Editing a minibinder against bacteriophage lambda head decoration protein D

Target, bacteriophage lambda head decoration protein D (from Bacteroidota): MGLQPVKTTFSSGVPVWQKVDQTAQGGFVLDTTGLTLGNTIAAGTAIVIDEATRKAKPTTADTDTPAGLLYEDVKIEVGATLDVVIAGTIYARRGPAVSAALKAKMPRITFSNSF

Starting binder: SPSPEELDAAIRLRYYMLRNLNNFDAESVLTFMGLNLRQIEDAGIRRRALQRLRGMAREFARRHGKEREFERKFRAFERQF

Folding the sequences together gives this model.
């Protein structure tokens, strides 16, 4: 609850990220195929991207190659946009659990167990 | 006392709920719980975690007047565990 809340009003009390060093340039449009409209994708979810189409979606298997982690919670709706963190430090337990296989594919992300 | 895996799942759900205090959506909560529960390999520990998370999420749903909806969806959800 700051002097000038923006889209961070609901995220201001419990940040998911300790530090964001780099996001994938340009942002992405959510690929809603197979997702339930109206649901929320949690910040810290591993995300695959398609550079040719600039679409992004959650990983569905440990064999996926994630580009990074979702920067903030995203409501699933047609045309939703999202930012993907490719380097930084996440408060690991403030997001969803991420498998060791997926973590190994994101070496520039530190999963901190502090707080 | 609960196992480290149980506590980890509970902590993650607590932060999810704190980030979403003014919004409740049962499927989103259950999807988030499922991401965490599937990382617990031991079936006994996973079932204990499932029940702990249910209690937390049910109280969250109750505060939003949606306990009945949550419990109905939870019963479908829990069959995968």
């Amino acid at each position: 609850m700051g002097l000038q809340p923006v889209k961070t009003t609901f995220s201001s009390g419990v940040p998911v990220w300790q530090k964001v060093d780099q996001t994938a340039q340009g942002g992405f449009v959510l690929d809603t195929t197979g997702l339930t409209l109206g649901n929320t994708i949690a910040a810290g979810t591993a995300i695959v991207i398609d550079e040719a189409t600039r679409k992004a979606k959650p990983t569905t298997a440990d064999t996926d190659t994630p580009a990074g982690l979702l920067y903030e919670d995203v409501k699933i709706e047609v045309g939703a946009t999202l930012d993907v963190v490719i380097a930084g430090t996440i408060y690991a337990r403030r997001g969803p659990a991420v498998s060791a296989a997926l973590k190994a594919k994101m070496p520039r992300i530190t999963f901190s167990n502090s707080f | 006392s609960p196992s480290p895996e149980e506590l980890d799942a509970a902590i993650r759900l607590r932060y999810y709920m704190l980030r979403n205090l003014n919004n409740f959506d049962a499927e989103s909560v259950l999807t988030f719980m499922g991401l965490n529960l599937r990382q617990i390999e031991d079936a006994g520990i996973r079932r204990r975690a499932l029940q702990r998370l249910r209690g937390m999420a049910r109280e969250f749903a109750r505060r939003h007047g949606k306990e009945r909806e949550f419990e109905r969806k939870f019963r479908a959800f829990e069959r995968q565990f």

Every structure and binding effect described here is computed, not measured.

1. Q: In the starting binder, R12 on helix 1 hydrogen-bonds to the backbone of target A92, G95 and P96. On helix 2, N36 bonds to target A97's backbone, and Q39 rests on target A97 and S99. What does R12->W/N36->M/Q39->Y do to predicted affinity?

A: It lowers it sharply, leaving no reliable pose. Tryptophan and methionine probably cannot reproduce the backbone bonds. The starting binder remains the working design.

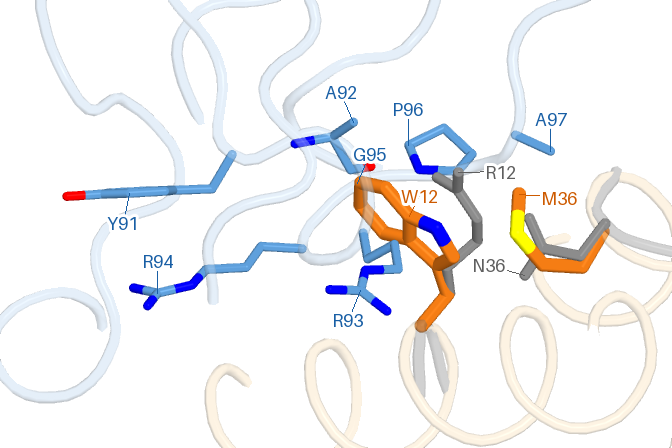
R12->W/N36->M overlaid on the earlier pose near target A92 to A97, with old side chains gray, new ones orange and target residues blue. Dashes in these pictures mark polar contacts in a single prediction; the text follows the consensus of the predictions, so the two can differ.

2. Q: Binder N20 grazes target D73, S28 bonds to target T40's backbone, and Q39 meets target A97 and S99. Is N20->D/S28->A/Q39->S a neutral change for predicted binding?

A: No, it is highly detrimental, and the binder's placement becomes uncertain. Alanine lacks serine's hydroxyl, and the new aspartate may repel target D73.

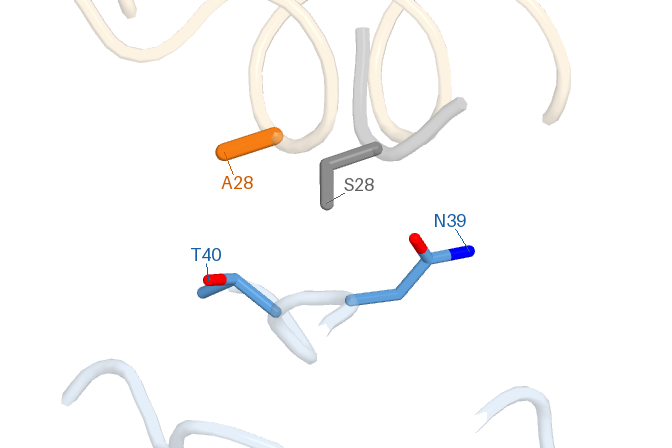
S28->A beside target N39 and T40.

3. Q: Binder E27 hydrogen-bonds to target N39, L35 lies against target P96, and Q39 against target A97 and S99. Does E27->D/L35->F/Q39->I weaken the modelled interaction?

A: Yes, greatly. The shorter D27 hardly reaches target N39, F35 touches target T45 as well as P96, and I39 keeps the old partners. These modest changes do not explain so large a drop.

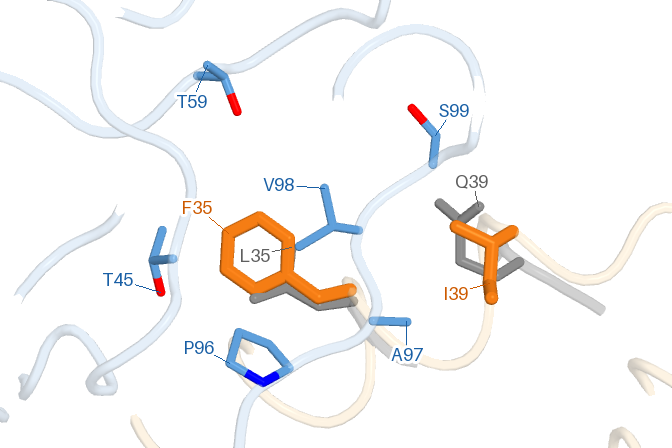
L35->F/Q39->I near target T45, P96, A97 and S99.

4. Q: Binder D8 leans on target R93, R12 grips the target backbone from A92 to P96, and L35 covers target P96. Claim: the D8->L/R12->K/L35->E mutant is a better predicted binder than the working design. Agree or disagree?

A: Disagree; it is far worse, with no dependable pose. Lysine keeps the charge but lacks arginine's broad, flat array of hydrogen-bond donors. A carboxylate may also sit poorly against the proline.

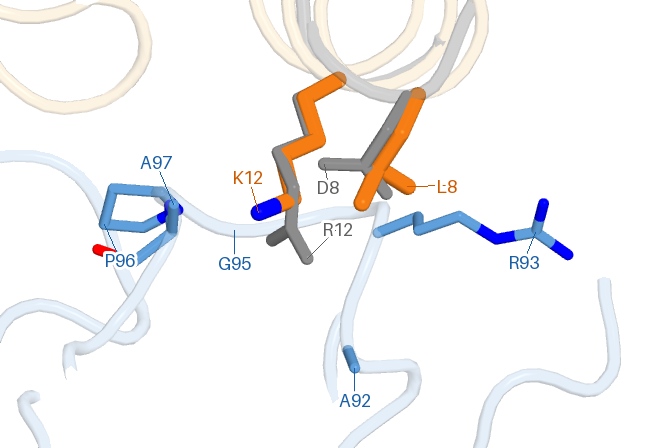
D8->L/R12->K superimposed on the earlier pose near target A92, R93, G95 and P96.

5. Q: Binder L18, on helix 1, brushes target V14. F32, on helix 2, sits against target A42, G95 and P96, and N36 bonds to target A97's backbone. In which direction does L18->V/F32->Y/N36->Q push predicted binding?

A: Nowhere; it stays about level. V18 settles against target V14, Y32 keeps the ring's contacts and adds a bond to target G95's backbone, and Q36 keeps its bond while touching target P96. Preserving the ring and amide seems tolerated, but the added contacts bring no net gain, so the edits are not kept.

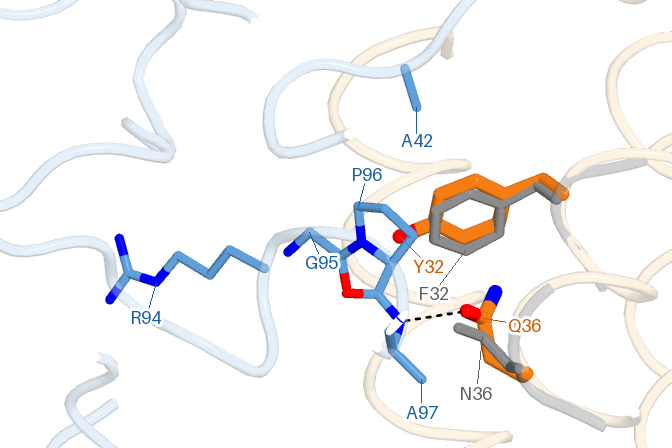
F32->Y/N36->Q beside target A42, G95, P96 and A97.

6. Q: On helix 1, binder I11 touches target R93, while R19 lies on target V16, forms a salt bridge with target D73 and bonds to target R94's backbone. Binder N36 bonds to target A97. How does I11->S/R19->K/N36->Q change predicted affinity?

A: It lowers it steeply, and no trustworthy pose emerges. Mutant 5 tolerates Q36, which points toward the other edits. Serine offers little packing surface, and lysine may not span both D73 and R94.

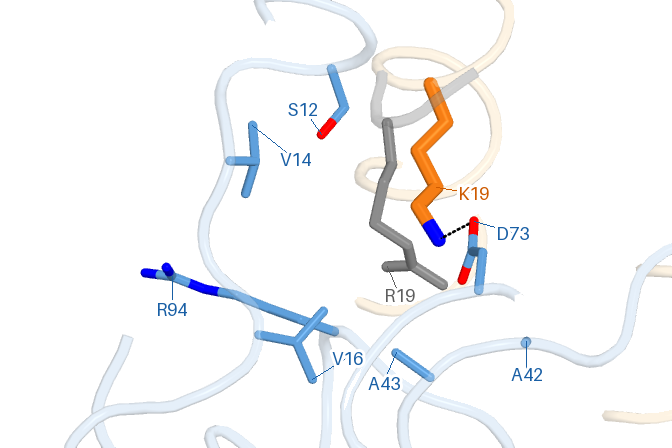
R19->K near target V16, D73 and R94.

7. Q: Binder D8 meets target R93. Along the same helix, Y15 lies on target V14 and R94 and bonds to target F115's backbone, and Y16 covers target A42. What does D8->Q/Y15->W/Y16->T do to computed affinity?

A: It lowers it greatly, and the pose is unresolved. Tryptophan may be too bulky for its site, and threonine too small to cover A42.

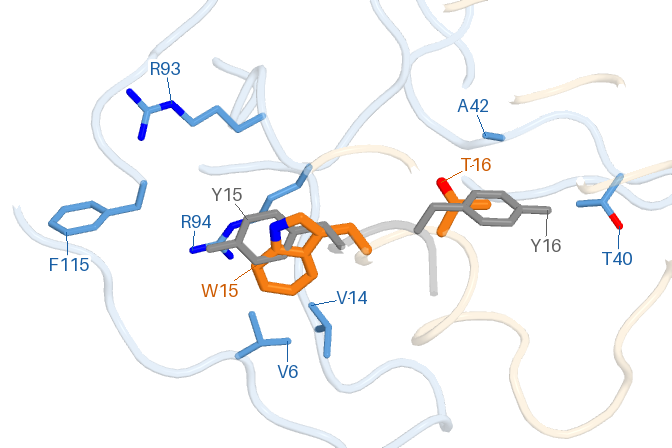
Y15->W/Y16->T near target V14, A42, R94 and F115.

8. Q: Binder I11 contacts target R93, R19 pairs with target D73, and E27 bonds to target N39. Is I11->F/R19->E/E27->G neutral for predicted binding?

A: No, it is severely detrimental, with no credible pose. The charge reversal probably turns attraction to D73 into repulsion, and glycine may loosen helix 2.

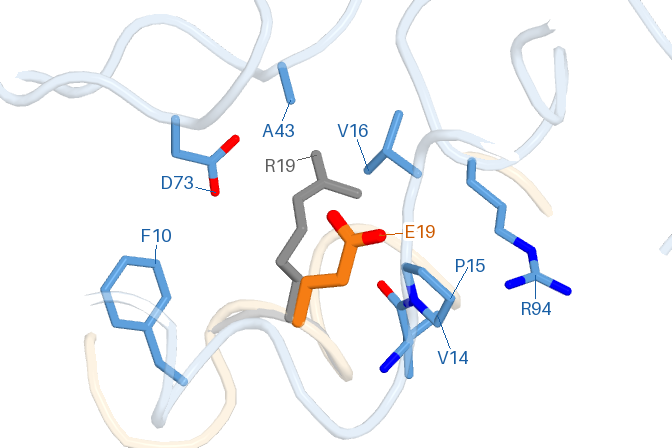
R19->E overlaid on the earlier pose near target V16, D73 and R94.

9. Q: Binder I11 rests on target R93, loop residue D25 skims target G38 and N39, and L35 lies on target P96. Does I11->V/D25->E/L35->Q weaken the predicted interaction?

A: No, the interaction tightens. V11 still meets target R93, and the longer E25 hydrogen-bonds to target T40. Q35 keeps the proline contact and bonds to target T45, which suggests that this site suits a neutral polar tip. No single edit can be credited, and all three enter the working design.

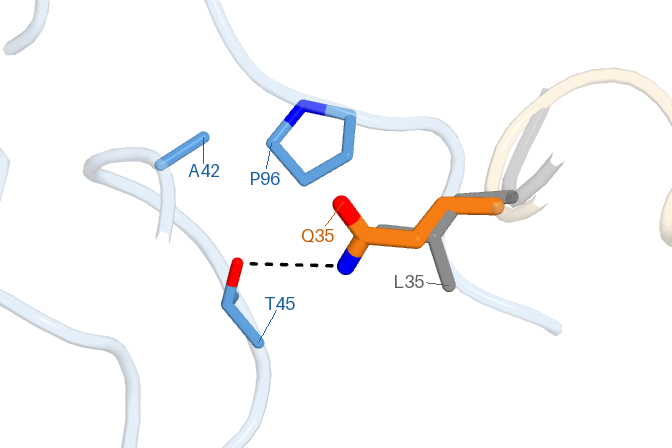
L35->Q beside target A42, T45 and P96.

10. Q: Binder R19 bridges to target D73, E25 bonds to target T40, and F32 covers target A42, G95 and P96. Claim: R19->L/E25->H/F32->L gives a better predicted binder than the working design. Agree or disagree?

A: Disagree; it fares much worse and cannot be placed reliably. Leucine can form no salt bridge at 19 and probably covers less than the ring at 32.

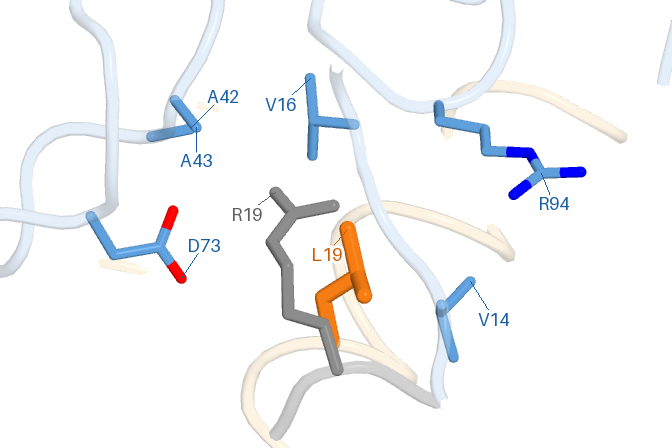
R19->L superimposed on the earlier pose near target V16, D73 and R94.

11. Q: Binder E25 bonds to target T40, F32 lies over target A42, G95 and P96, and Q35 bonds to target T45. In which direction does E25->A/F32->L/Q35->A push modelled binding?

A: Far downward, without a convincing pose. Shrinking both 32 and 35, a helical turn apart, probably leaves target P96 poorly covered, and alanine cannot bond to T45.

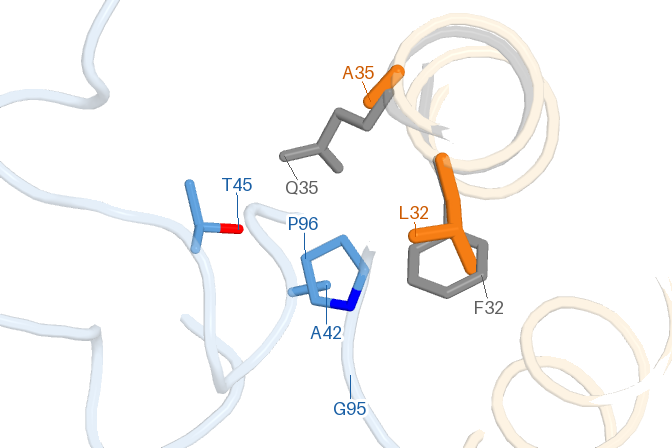
F32->L/Q35->A overlaid on the earlier pose near target A42, T45, G95 and P96.

12. Q: Binder V11 touches target R93, R19 engages target V16, D73 and R94, and F32 sits on target A42, G95 and P96. How does V11->E/R19->S/F32->V change predicted affinity?

A: It lowers it heavily, leaving the pose in doubt. Serine and valine are probably too short to replace arginine and phenylalanine, whatever E11 might gain near the positive target R93.

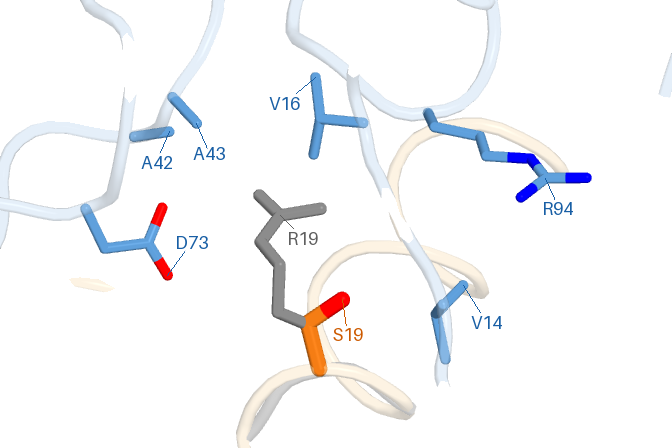
R19->S placed on the earlier pose near target V16, D73 and R94.

13. Q: On helix 2, binder S28, Q35 and N36 hydrogen-bond to target T40, T45 and A97 respectively. What does S28->H/Q35->F/N36->E do to expected affinity?

A: It lowers it drastically, and no firm pose is found. Histidine may crowd T40, phenylalanine cannot bond to T45, and glutamate lacks the amide's donor group. Mutant 3, which also carries F35, drops as well.

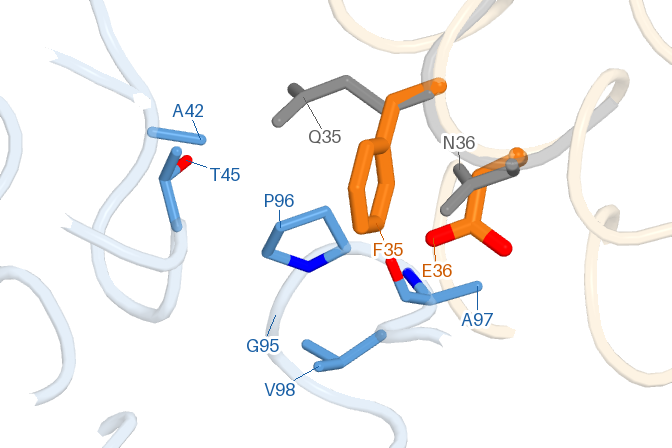
Q35->F/N36->E overlaid on the earlier pose near target T45, P96 and A97.

14. Q: Binder D8 now only grazes target R93, R19 pairs with target D73, and Q39 rests on target A97 and S99. Is D8->W/R19->H/Q39->F neutral for computed binding?

A: No, it is very detrimental, with no clear pose. Histidine is shorter than arginine and mostly uncharged, so the salt bridge is probably lost. The other new rings may add crowding.

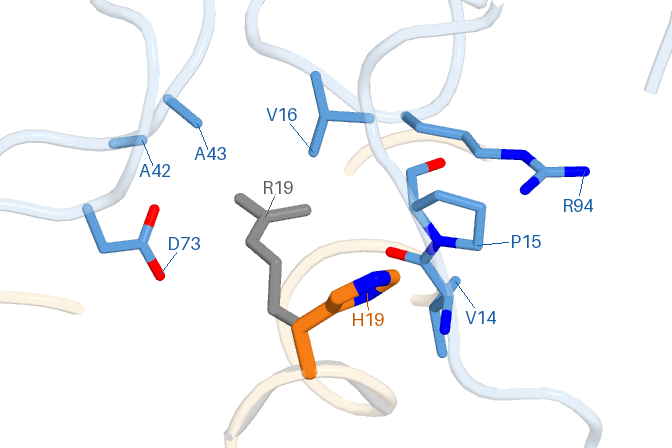
R19->H superimposed on the earlier pose near target V16, D73 and R94.

15. Q: Binder R12 bonds to the backbone of target A92, G95 and P96, and N36 to that of target A97. Binder E27 now just brushes target T36 and N39. Does R12->T/E27->N/N36->L weaken the predicted interaction?

A: Yes, by a wide margin, and the placement is unreliable. Threonine lacks arginine's reach and leucine has no polar group, so this stretch of target backbone probably loses its partners.

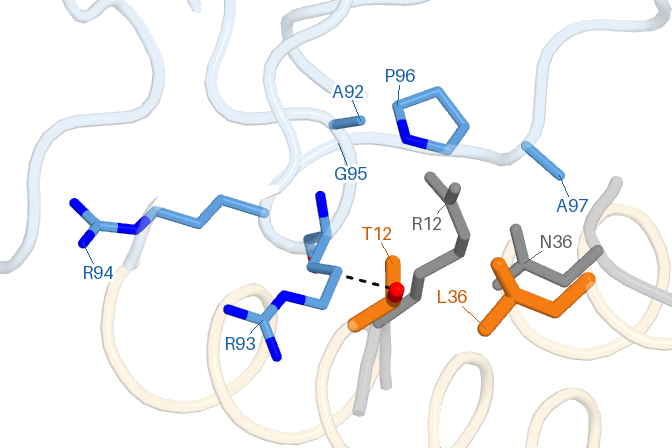
R12->T/N36->L beside target A92 to A97.

16. Q: Binder Y15 lies on target V14 and R94, E27 skims target T36 and N39, and F32 covers target A42, G95 and P96. Claim: Y15->E/E27->R/F32->D is a better predicted binder than the working design. Agree or disagree?

A: Disagree; it is far worse and has no dependable pose. Replacing both rings with carboxylates probably sacrifices packing and sets charges against nonpolar surface.

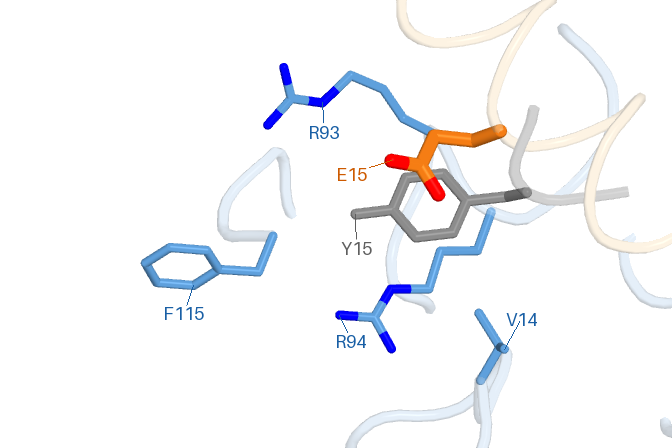
Y15->E overlaid on the earlier pose near target V14 and R94.

17. Q: Binder Y16 covers target A42, E25 bonds to target T40, and E27 lightly touches target T36 and N39. In which direction does Y16->F/E25->S/E27->L push predicted binding?

A: Upward. F16 keeps the A42 contact without a hydroxyl, S25 makes no lasting target contact, and L27 lies against target N39. Binder S28 gains a hydrogen bond to target T40, and binder T31 now touches and bonds to target N39. Removing the two carboxylates may let helix 2 seat better, though the edits' separate effects are unknown. This mutant becomes the working design.

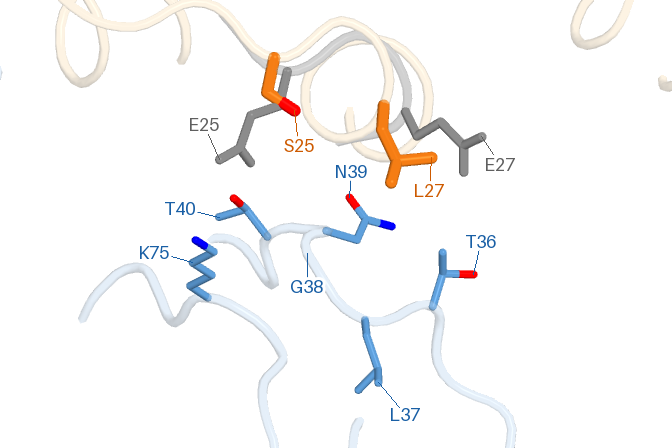
E25->S/E27->L near target T36 to T40.

The best design comes from mutant 17. It differs from the start by I11->V/Y16->F/D25->S/E27->L/L35->Q and is predicted to bind far better, with a confidently modelled interface.

Final binder: SPSPEELDAAVRLRYFMLRNLNNFSALSVLTFMGQNLRQIEDAGIRRRALQRLRGMAREFARRHGKEREFERKFRAFERQF

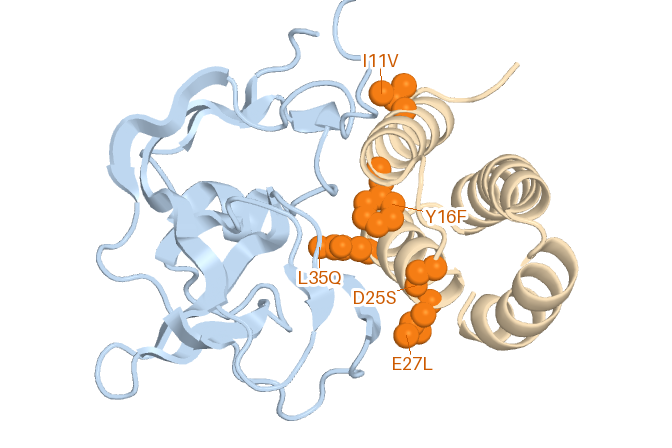
The final complex, with the target pale blue, the binder pale orange and side chains that differ from the start as orange spheres.

What does this target want from a binder? On helix 1, the predictions favor arginine at 12, for the target backbone at A92, G95 and P96, and at 19, for target V16, D73 and R94. Every mutant replacing either falls far in predicted binding, even with lysine. They also favor a modest hydrophobic side chain at 11 against target R93, tyrosine at 15 on target V14 and R94, and a ring at 16 over target A42.

On helix 2, the predictions favor phenylalanine or tyrosine at 32, over target A42, G95 and P96. Around it they favor neutral polar groups: S28 for target T40, T31 for target N39, Q35 for target T45, an amide at 36 for target A97, and Q39 against target A97 and S99. The best design also has no charge at 25 or 27, where leucine meets target N39.

The predictions argue against replacing either arginine, shrinking or charging the rings, and removing the polar groups at 28 and 36. Because the edits always come in threes, each of these preferences is an inference from combined effects.